Biochemist: The target is the GINS subunit domain-containing protein from Sulfodiicoccus acidiphilus.

Target sequence: MSLQRGKEGEVPRWLTGVTQILKPTQRLTLQELNRVLFQETQSASKPASLVPLHRDFYARVRELLNELKGQPDVSKKAESVARELVTLRLRKIMNLAFLGVQDPSIVQGMTDEELLLFSEIRELVNLYYGELIGERA

Starting minibinder sequence: SSRERIDALFIRIARILARFFSEDEIMEAFEEFFLEPAKSPEEEEAFQREIERMRRIYREILQ

The predicted pose of the binder on its target:
Amino acid sequence: MSLQRGKEGEVPRWLTGVTQILKPTQRLTLQELNRVLFQETQSASKPASLVPLHRDFYARVRELLNELKGQPDVSKKAESVARELVTLRLRKIMNLAFLGVQDPSIVQGMTDEELLLFSEIRELVNLYYGELIGERA
Amino acid sequence: SSRERIDALFIRIARILARFFSEDEIMEAFEEFFLEPAKSPEEEEAFQREIERMRRIYREILQ
């Protein structure tokens, strides 16, 4: 019932908060979130080096942040960690999309939200080069 | 038109990115990617005009 009204058109669902029917079966802990950030930071200078994440990862992050709302100090830390992780990964994903990387092992490490964004940036780049300033095969 | 398709797609992408990146951070990322030169002076001018348009759109989304 929430299928069509739950979508904000062009905005991916992981950013809208309309994910009541997307409930992860495994709970993420703050320790695990920190570990992922540490691993992602270790490869920060390698844009082709995403830490592989399960497709539902950001749904689990949102549940974790929601669970922690009753503990203000911990909640602020978790939000900071999540924002830093997302920022770092989005920069890598933008670079991969601009370069046109199609290595399956790299693309398979993206969450569903990240893959959609990657694909949209690829489309933008292709439209830009193909229709406005000349084609680059 | 091609312009409208590009603007609509960029707006959709930018609404996501604006939650995480400032105008300067996004333009730095685009500049870093586009270090390879265009094949002609005409392509370079068109690219620079489109980069300026993207910056203005992004700035409006940031409010």

Structural biologist: All structures and effects on binding here are computed by a model, not measured.

Biochemist: What do I6V and L9K do to the starting binder, our first parent?

Structural biologist: In the binder's first helix, Ile6 touches target Leu127 and Leu132, while Leu9 lies against target Glu120, Glu123 and Leu124. The design underperforms the parent badly in silico, with no reliable placement on the target. Lost hydrophobic contact may be responsible, but neither mutation can be singled out.

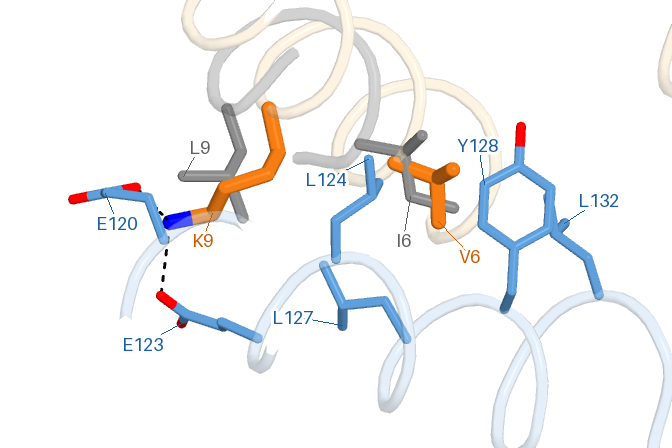
L9K and I6V, with old side chains gray, new ones orange, and target residues including Glu120, Leu124 and Leu127 blue. In every panel, a dashed line is a polar contact in that particular model; the discussion ignores those that don't recur across predictions.

Biochemist: What about S2H with A38Y?

Structural biologist: Binder Ser2, in helix 1, hydrogen-bonds to target Glu131; binder Ala38, in a loop, has no consistent target contact. In silico, this design roughly matches the parent, which stays. His2 loses the hydrogen bond but rests against target Leu127 and Glu131, perhaps an even trade, while Tyr38 finds no lasting partner.

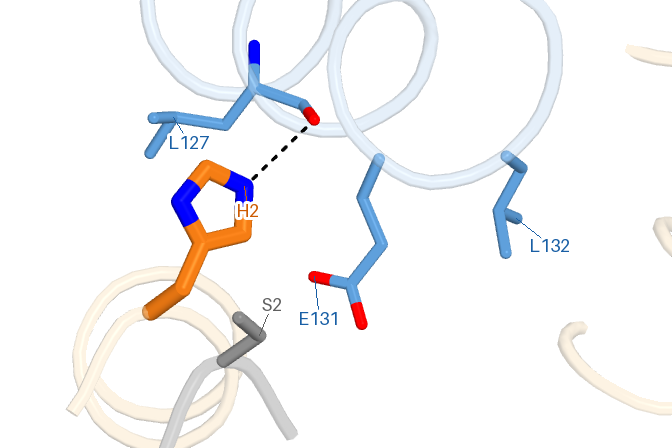
S2H beside target Leu127, Glu131 and Loop-free neighbour Leu132.

Biochemist: And M54K?

Structural biologist: Met54, in the binder's third helix, leans on target Tyr128. The mutation underperforms by a wide margin in silico, leaving the binding position uncertain. Methionine fits well against aromatic rings, and a charged lysine is probably costly to bury there.

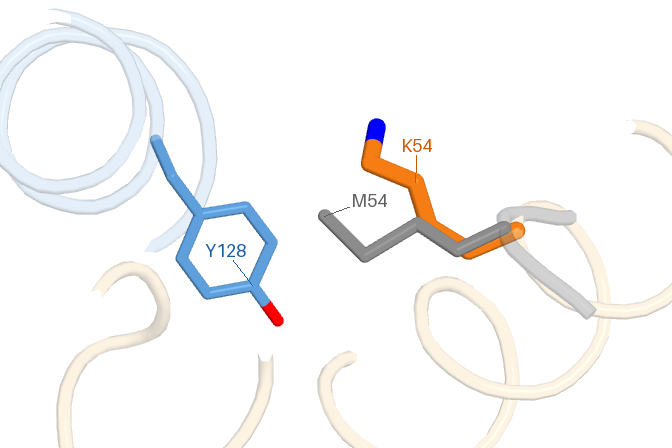
M54K overlaid on the parent's pose, with target Tyr128.

Biochemist: How do S2T and L17I fare?

Structural biologist: Both are in binder helix 1, where Ser2 bonds to target Glu131 and Leu17 touches target Met94. The pair underperforms in silico. Thr2 meets Glu131 without the hydrogen bond, and Ile17 contacts target Leu117 instead of Met94. The binder shifts, and its Phe47 leaves target Tyr128 and Ile133. Branching near the backbone may alter how the helix sits, through either mutation.

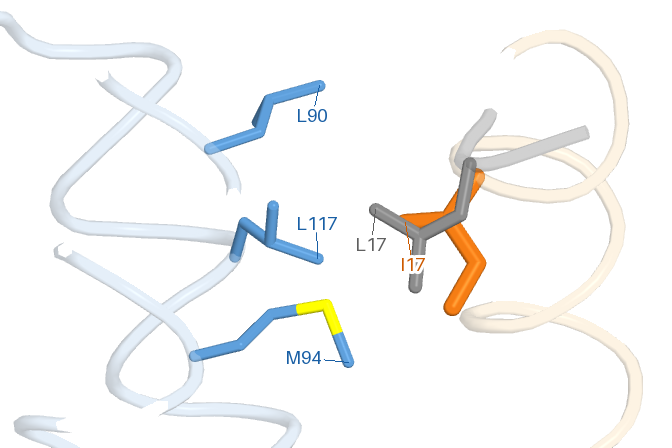
L17I among target Leu90, Met94 and Leu117.

Biochemist: What happens with F33V?

Structural biologist: Phe33, in the binder's second helix, contacts target Phe98 and Leu99. In silico, valine underperforms the parent. It reaches only Phe98, and binder Phe21 also loses target Met94. The smaller side chain likely covers this hydrophobic patch less well.

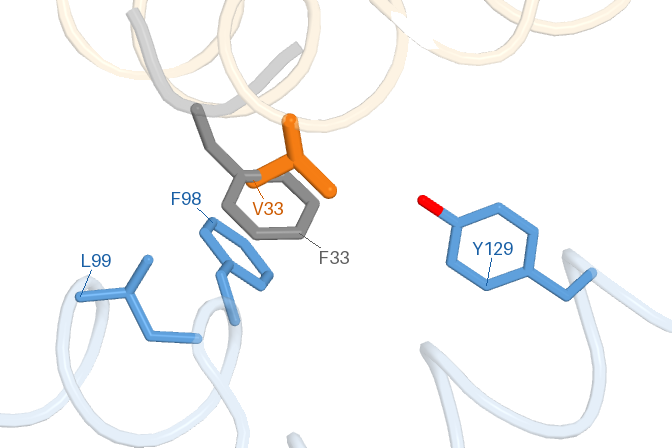
F33V with target Phe98, Leu99 and Tyr129.

Biochemist: What of F21M plus E43N?

Structural biologist: The binder's loop residue Phe21 sits against target Thr87, Leu90 and Met94, and its Glu43, in helix 3, grazes target Ile133. This design greatly underperforms in silico. No dependable bound arrangement emerges, so blaming the lost aromatic ring would be only a guess.

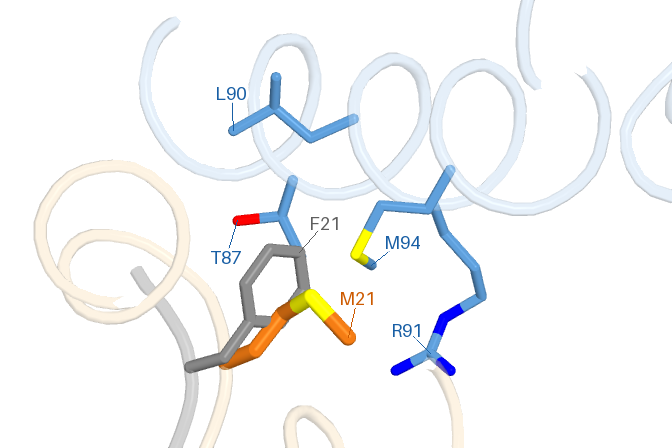
F21M superimposed on the parent's pose, near target Thr87, Leu90, Arg91 and Met94.

Biochemist: And F20H with A29P?

Structural biologist: Binder Phe20, in helix 1, touches target Val86 and Leu90; binder Ala29, in helix 2, only brushes target Arg91, Met94 and Phe98. The design outperforms in silico and becomes the parent. His20 keeps the old contacts, and Pro29 settles against Phe98. Binder Phe33 trades target Leu99 for Val125. A more polar ring may suit position 20, or proline may improve the fit of helix 2, but their effects aren't separated.

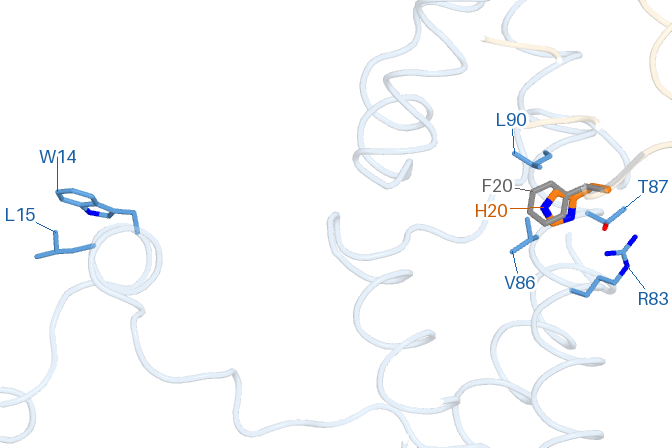
F20H amid target residues including Arg83, Val86, Thr87 and Leu90.

Biochemist: What do I6W and F30G do?

Structural biologist: In this parent, Ile6 contacts target Leu127 and Tyr128, and Phe30, in binder helix 2, spans target Phe98 and Leu124. Together the mutations underperform severely in silico, and the binder cannot be placed with confidence. Tryptophan may crowd its site, while glycine probably leaves a cavity and loosens the helix.

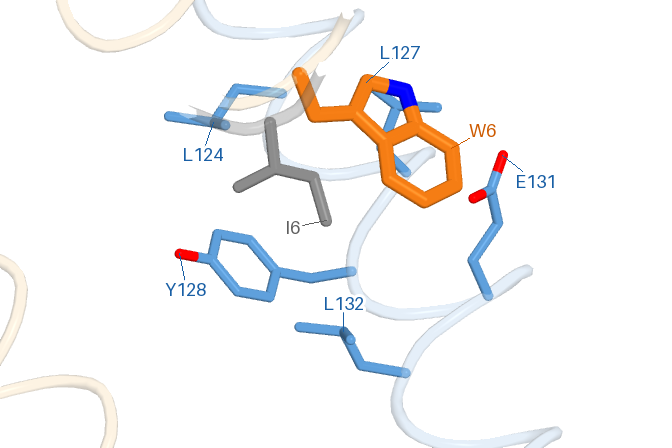
I6W laid over the parent's pose, with target residues including Leu124, Leu127 and Tyr128.

Biochemist: How about I13A and M54F?

Structural biologist: Ile13, in binder helix 1, nestles among target Leu117, Glu120, Ile121 and Leu124, and binder Met54 still meets target Tyr128. In silico the design underperforms heavily, with no trustworthy docking position. Alanine likely underfills the hollow, and a rigid phenylalanine may not fit where methionine does; either could be the cause.

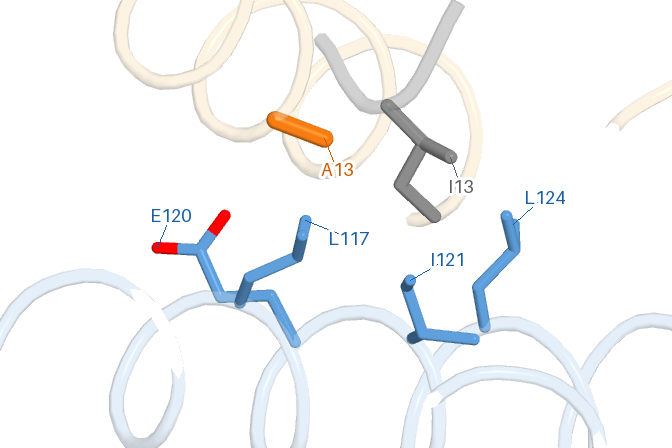
I13A surrounded by target Leu117, Glu120, Ile121 and Leu124.

Biochemist: What does E43Y do?

Structural biologist: The parent's Glu43, in helix 3, makes no persistent contact with the target. Tyrosine outperforms it in silico and is carried forward. Tyr43 reaches target Ile133, which binder Phe47 gives up, and binder Ile6 gains target Leu124. An aromatic ring plausibly suits this nonpolar spot better than a carboxylate does.

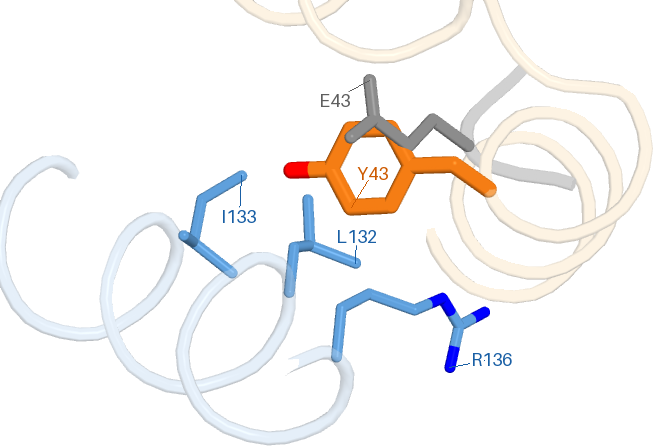
E43Y near target Leu132, Ile133 and Arg136.

Biochemist: And H20L together with Y43W?

Structural biologist: Binder His20 touches target Val86 and Leu90 and, in this parent, hydrogen-bonds to target Thr87; binder Tyr43 contacts target Ile133. The design underperforms sharply in silico. Trp43 retains Ile133, but Leu20 merely skims Val86. The binder moves, its Leu17 losing target Met94 and its Phe21 losing target Thr87 and Arg91. That suggests histidine helps position this end, although the bulkier tryptophan could contribute to the shift.

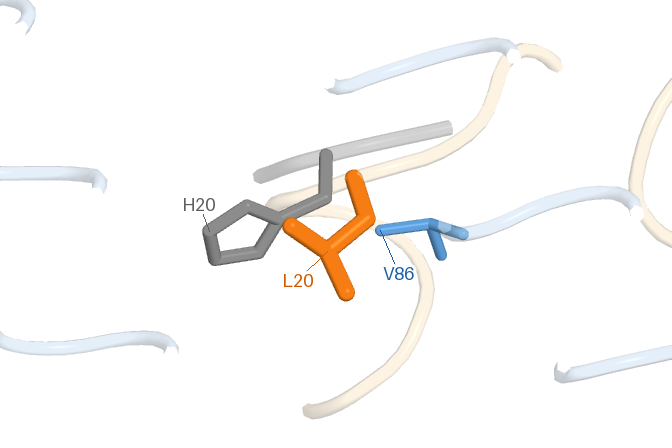
H20L beside target Val86, with the parent laid onto the new pose.

Biochemist: What comes of R19K and L35A?

Structural biologist: Neither Arg19, in binder helix 1, nor Leu35, in a binder loop, engages the target steadily. In silico the pair outperforms the parent and replaces it. Lys19 makes a backbone hydrogen bond with target Arg83, while Ala35 stays unengaged. Binder Arg3 gains a salt bridge to target Glu131, and binder Phe34 adds target Val125 and Tyr129. The benefit may be partly indirect, and can't be assigned to either mutation.

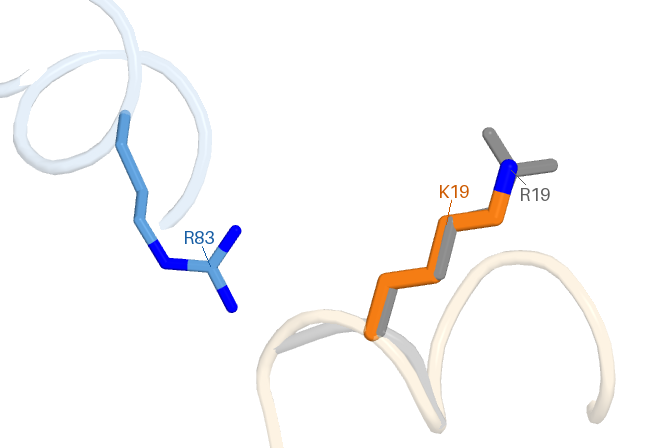
R19K with target Arg83.

Biochemist: What about L9K by itself?

Structural biologist: Binder Leu9 still lies against target Glu120, Glu123 and Leu124. Lysine underperforms in silico, even though it forms salt bridges with both glutamates. Binder Arg5 loses its contact with target Leu127, and binder Ile6 loses target Leu124. The bridges probably fail to repay the cost of stripping water from the charges and disturbing nearby packing.

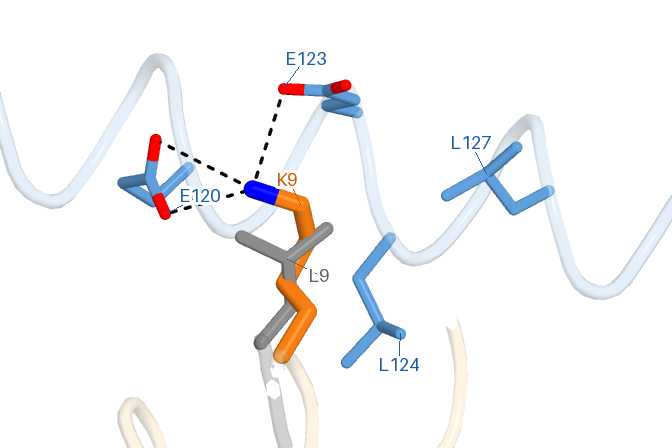
L9K among target Glu120, Glu123, Leu124 and Leu127.

Biochemist: How does A46F fare?

Structural biologist: Ala46, in binder helix 3, touches target Glu135. The design is about level with the parent in silico and isn't kept. Phe46 reaches target Tyr128 and Leu132, but the binder loses Arg3's salt bridge to target Glu131 and His20's hydrogen bond to target Thr87. Gains and losses seem to cancel.

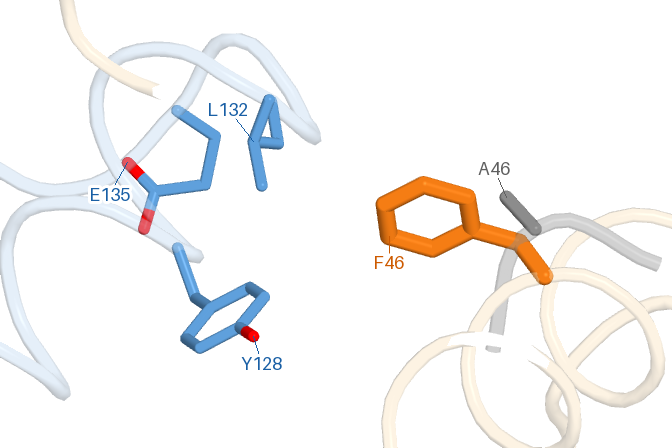
A46F with target Tyr128, Leu132 and Glu135.

Biochemist: And F21M paired with P37L?

Structural biologist: Both are in binder loops: Phe21 now contacts target Thr87, Leu90 and Arg91, while Pro37 has no regular target partner. Performance in silico is essentially unchanged, so the parent stays. Met21 lies against target Leu90, Arg91 and Met94, and Leu37 picks up target Tyr129 and Ile133, perhaps offsetting binder Phe34's loss of target Val125 and Tyr129. Methionine is thus tolerated here, so its earlier result with E43N likely depends on that mutation or that parent.

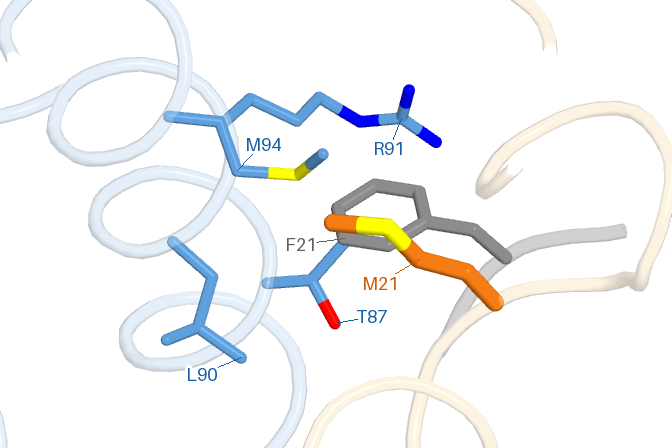
F21M beside target Thr87, Leu90, Arg91 and Met94.

Biochemist: What if R5K accompanies A46F?

Structural biologist: Arg5, in binder helix 1, forms a salt bridge with target Glu123 and rests on target Leu127; binder Ala46 meets target Glu135. This combination underperforms in silico. Lys5 loses the bridge and scarcely reaches Leu127, while Phe46 contacts target Tyr128. Since A46F alone is neutral, R5K is the likely cause, perhaps because lysine lacks arginine's reach and broad charged tip.

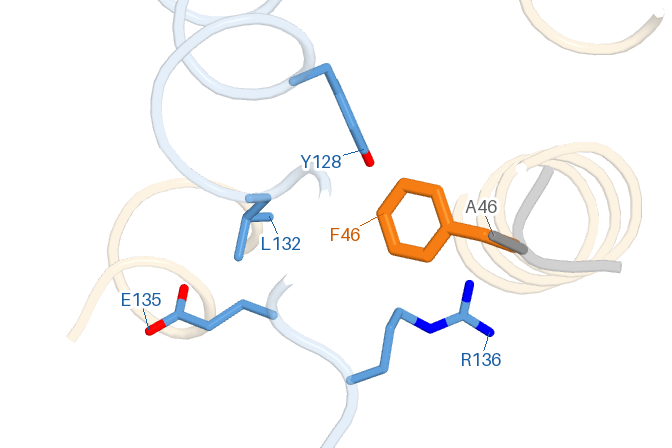
A46F near target Tyr128, Leu132, Glu135 and Arg136.

Biochemist: What does F30V do?

Structural biologist: Binder Phe30 spans target Phe98 and Leu124. With valine, the design underperforms the parent in silico. Val30 keeps Phe98 but not Leu124, and binder Pro29 loses target Met94 as binder Ile26 gains it. Valine appears too short to bridge the site.

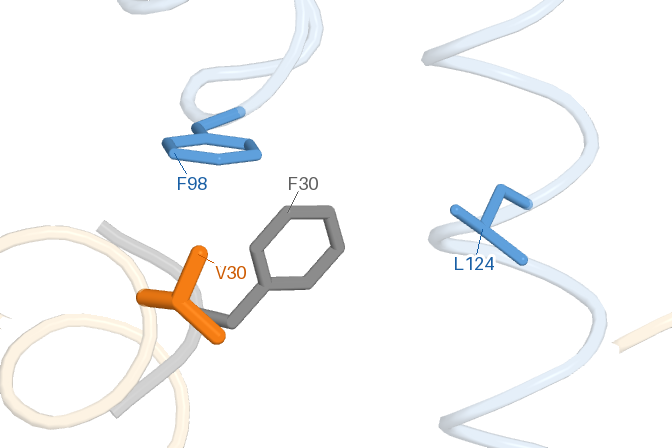
F30V with target Phe98 and Leu124.

Biochemist: Which design is best overall?

Structural biologist: The one carrying R19K, F20H, A29P, L35A and E43Y. It far outperforms the starting binder in silico, and its interface is predicted with confidence.

Its sequence is: SSRERIDALFIRIARILAKHFSEDEIMEPFEEFFAEPAKSPEYEEAFQREIERMRRIYREILQ

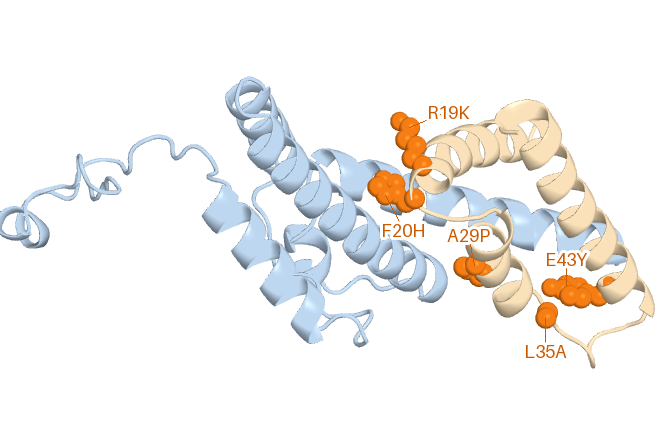
The whole final complex, with the target pale blue, the binder pale orange and side chains that differ from the start as orange spheres.

Biochemist: So what does this target want from a binder?

Structural biologist: The predictions favor a well-filled hydrophobic center. Aliphatic Ile6, Leu9 and Ile13 of the binder line the target helix from Leu117 to Tyr128, though Ile6 and Ile13 change only alongside other mutations. Binder positions 30 and 33 favor phenylalanine over valine against target Phe98, and position 54 favors flexible, uncharged methionine beside target Tyr128. Binder Phe34 also covers that tyrosine, but is never varied.

Around that center, the predictions favor binder Arg5 pairing with target Glu123, and binder Tyr43, which ends up against target Leu132 and Arg136. Binder His20 near target Thr87, Pro29 against target Met94 and Phe98, and a sizeable nonpolar residue at binder position 21 also look suitable, on evidence from paired mutations only.

They argue against shrinking the central side chains or putting lysine at binder positions 9 or 54, even where a salt bridge is available. A new contact need not improve predicted binding when it comes at the expense of existing ones.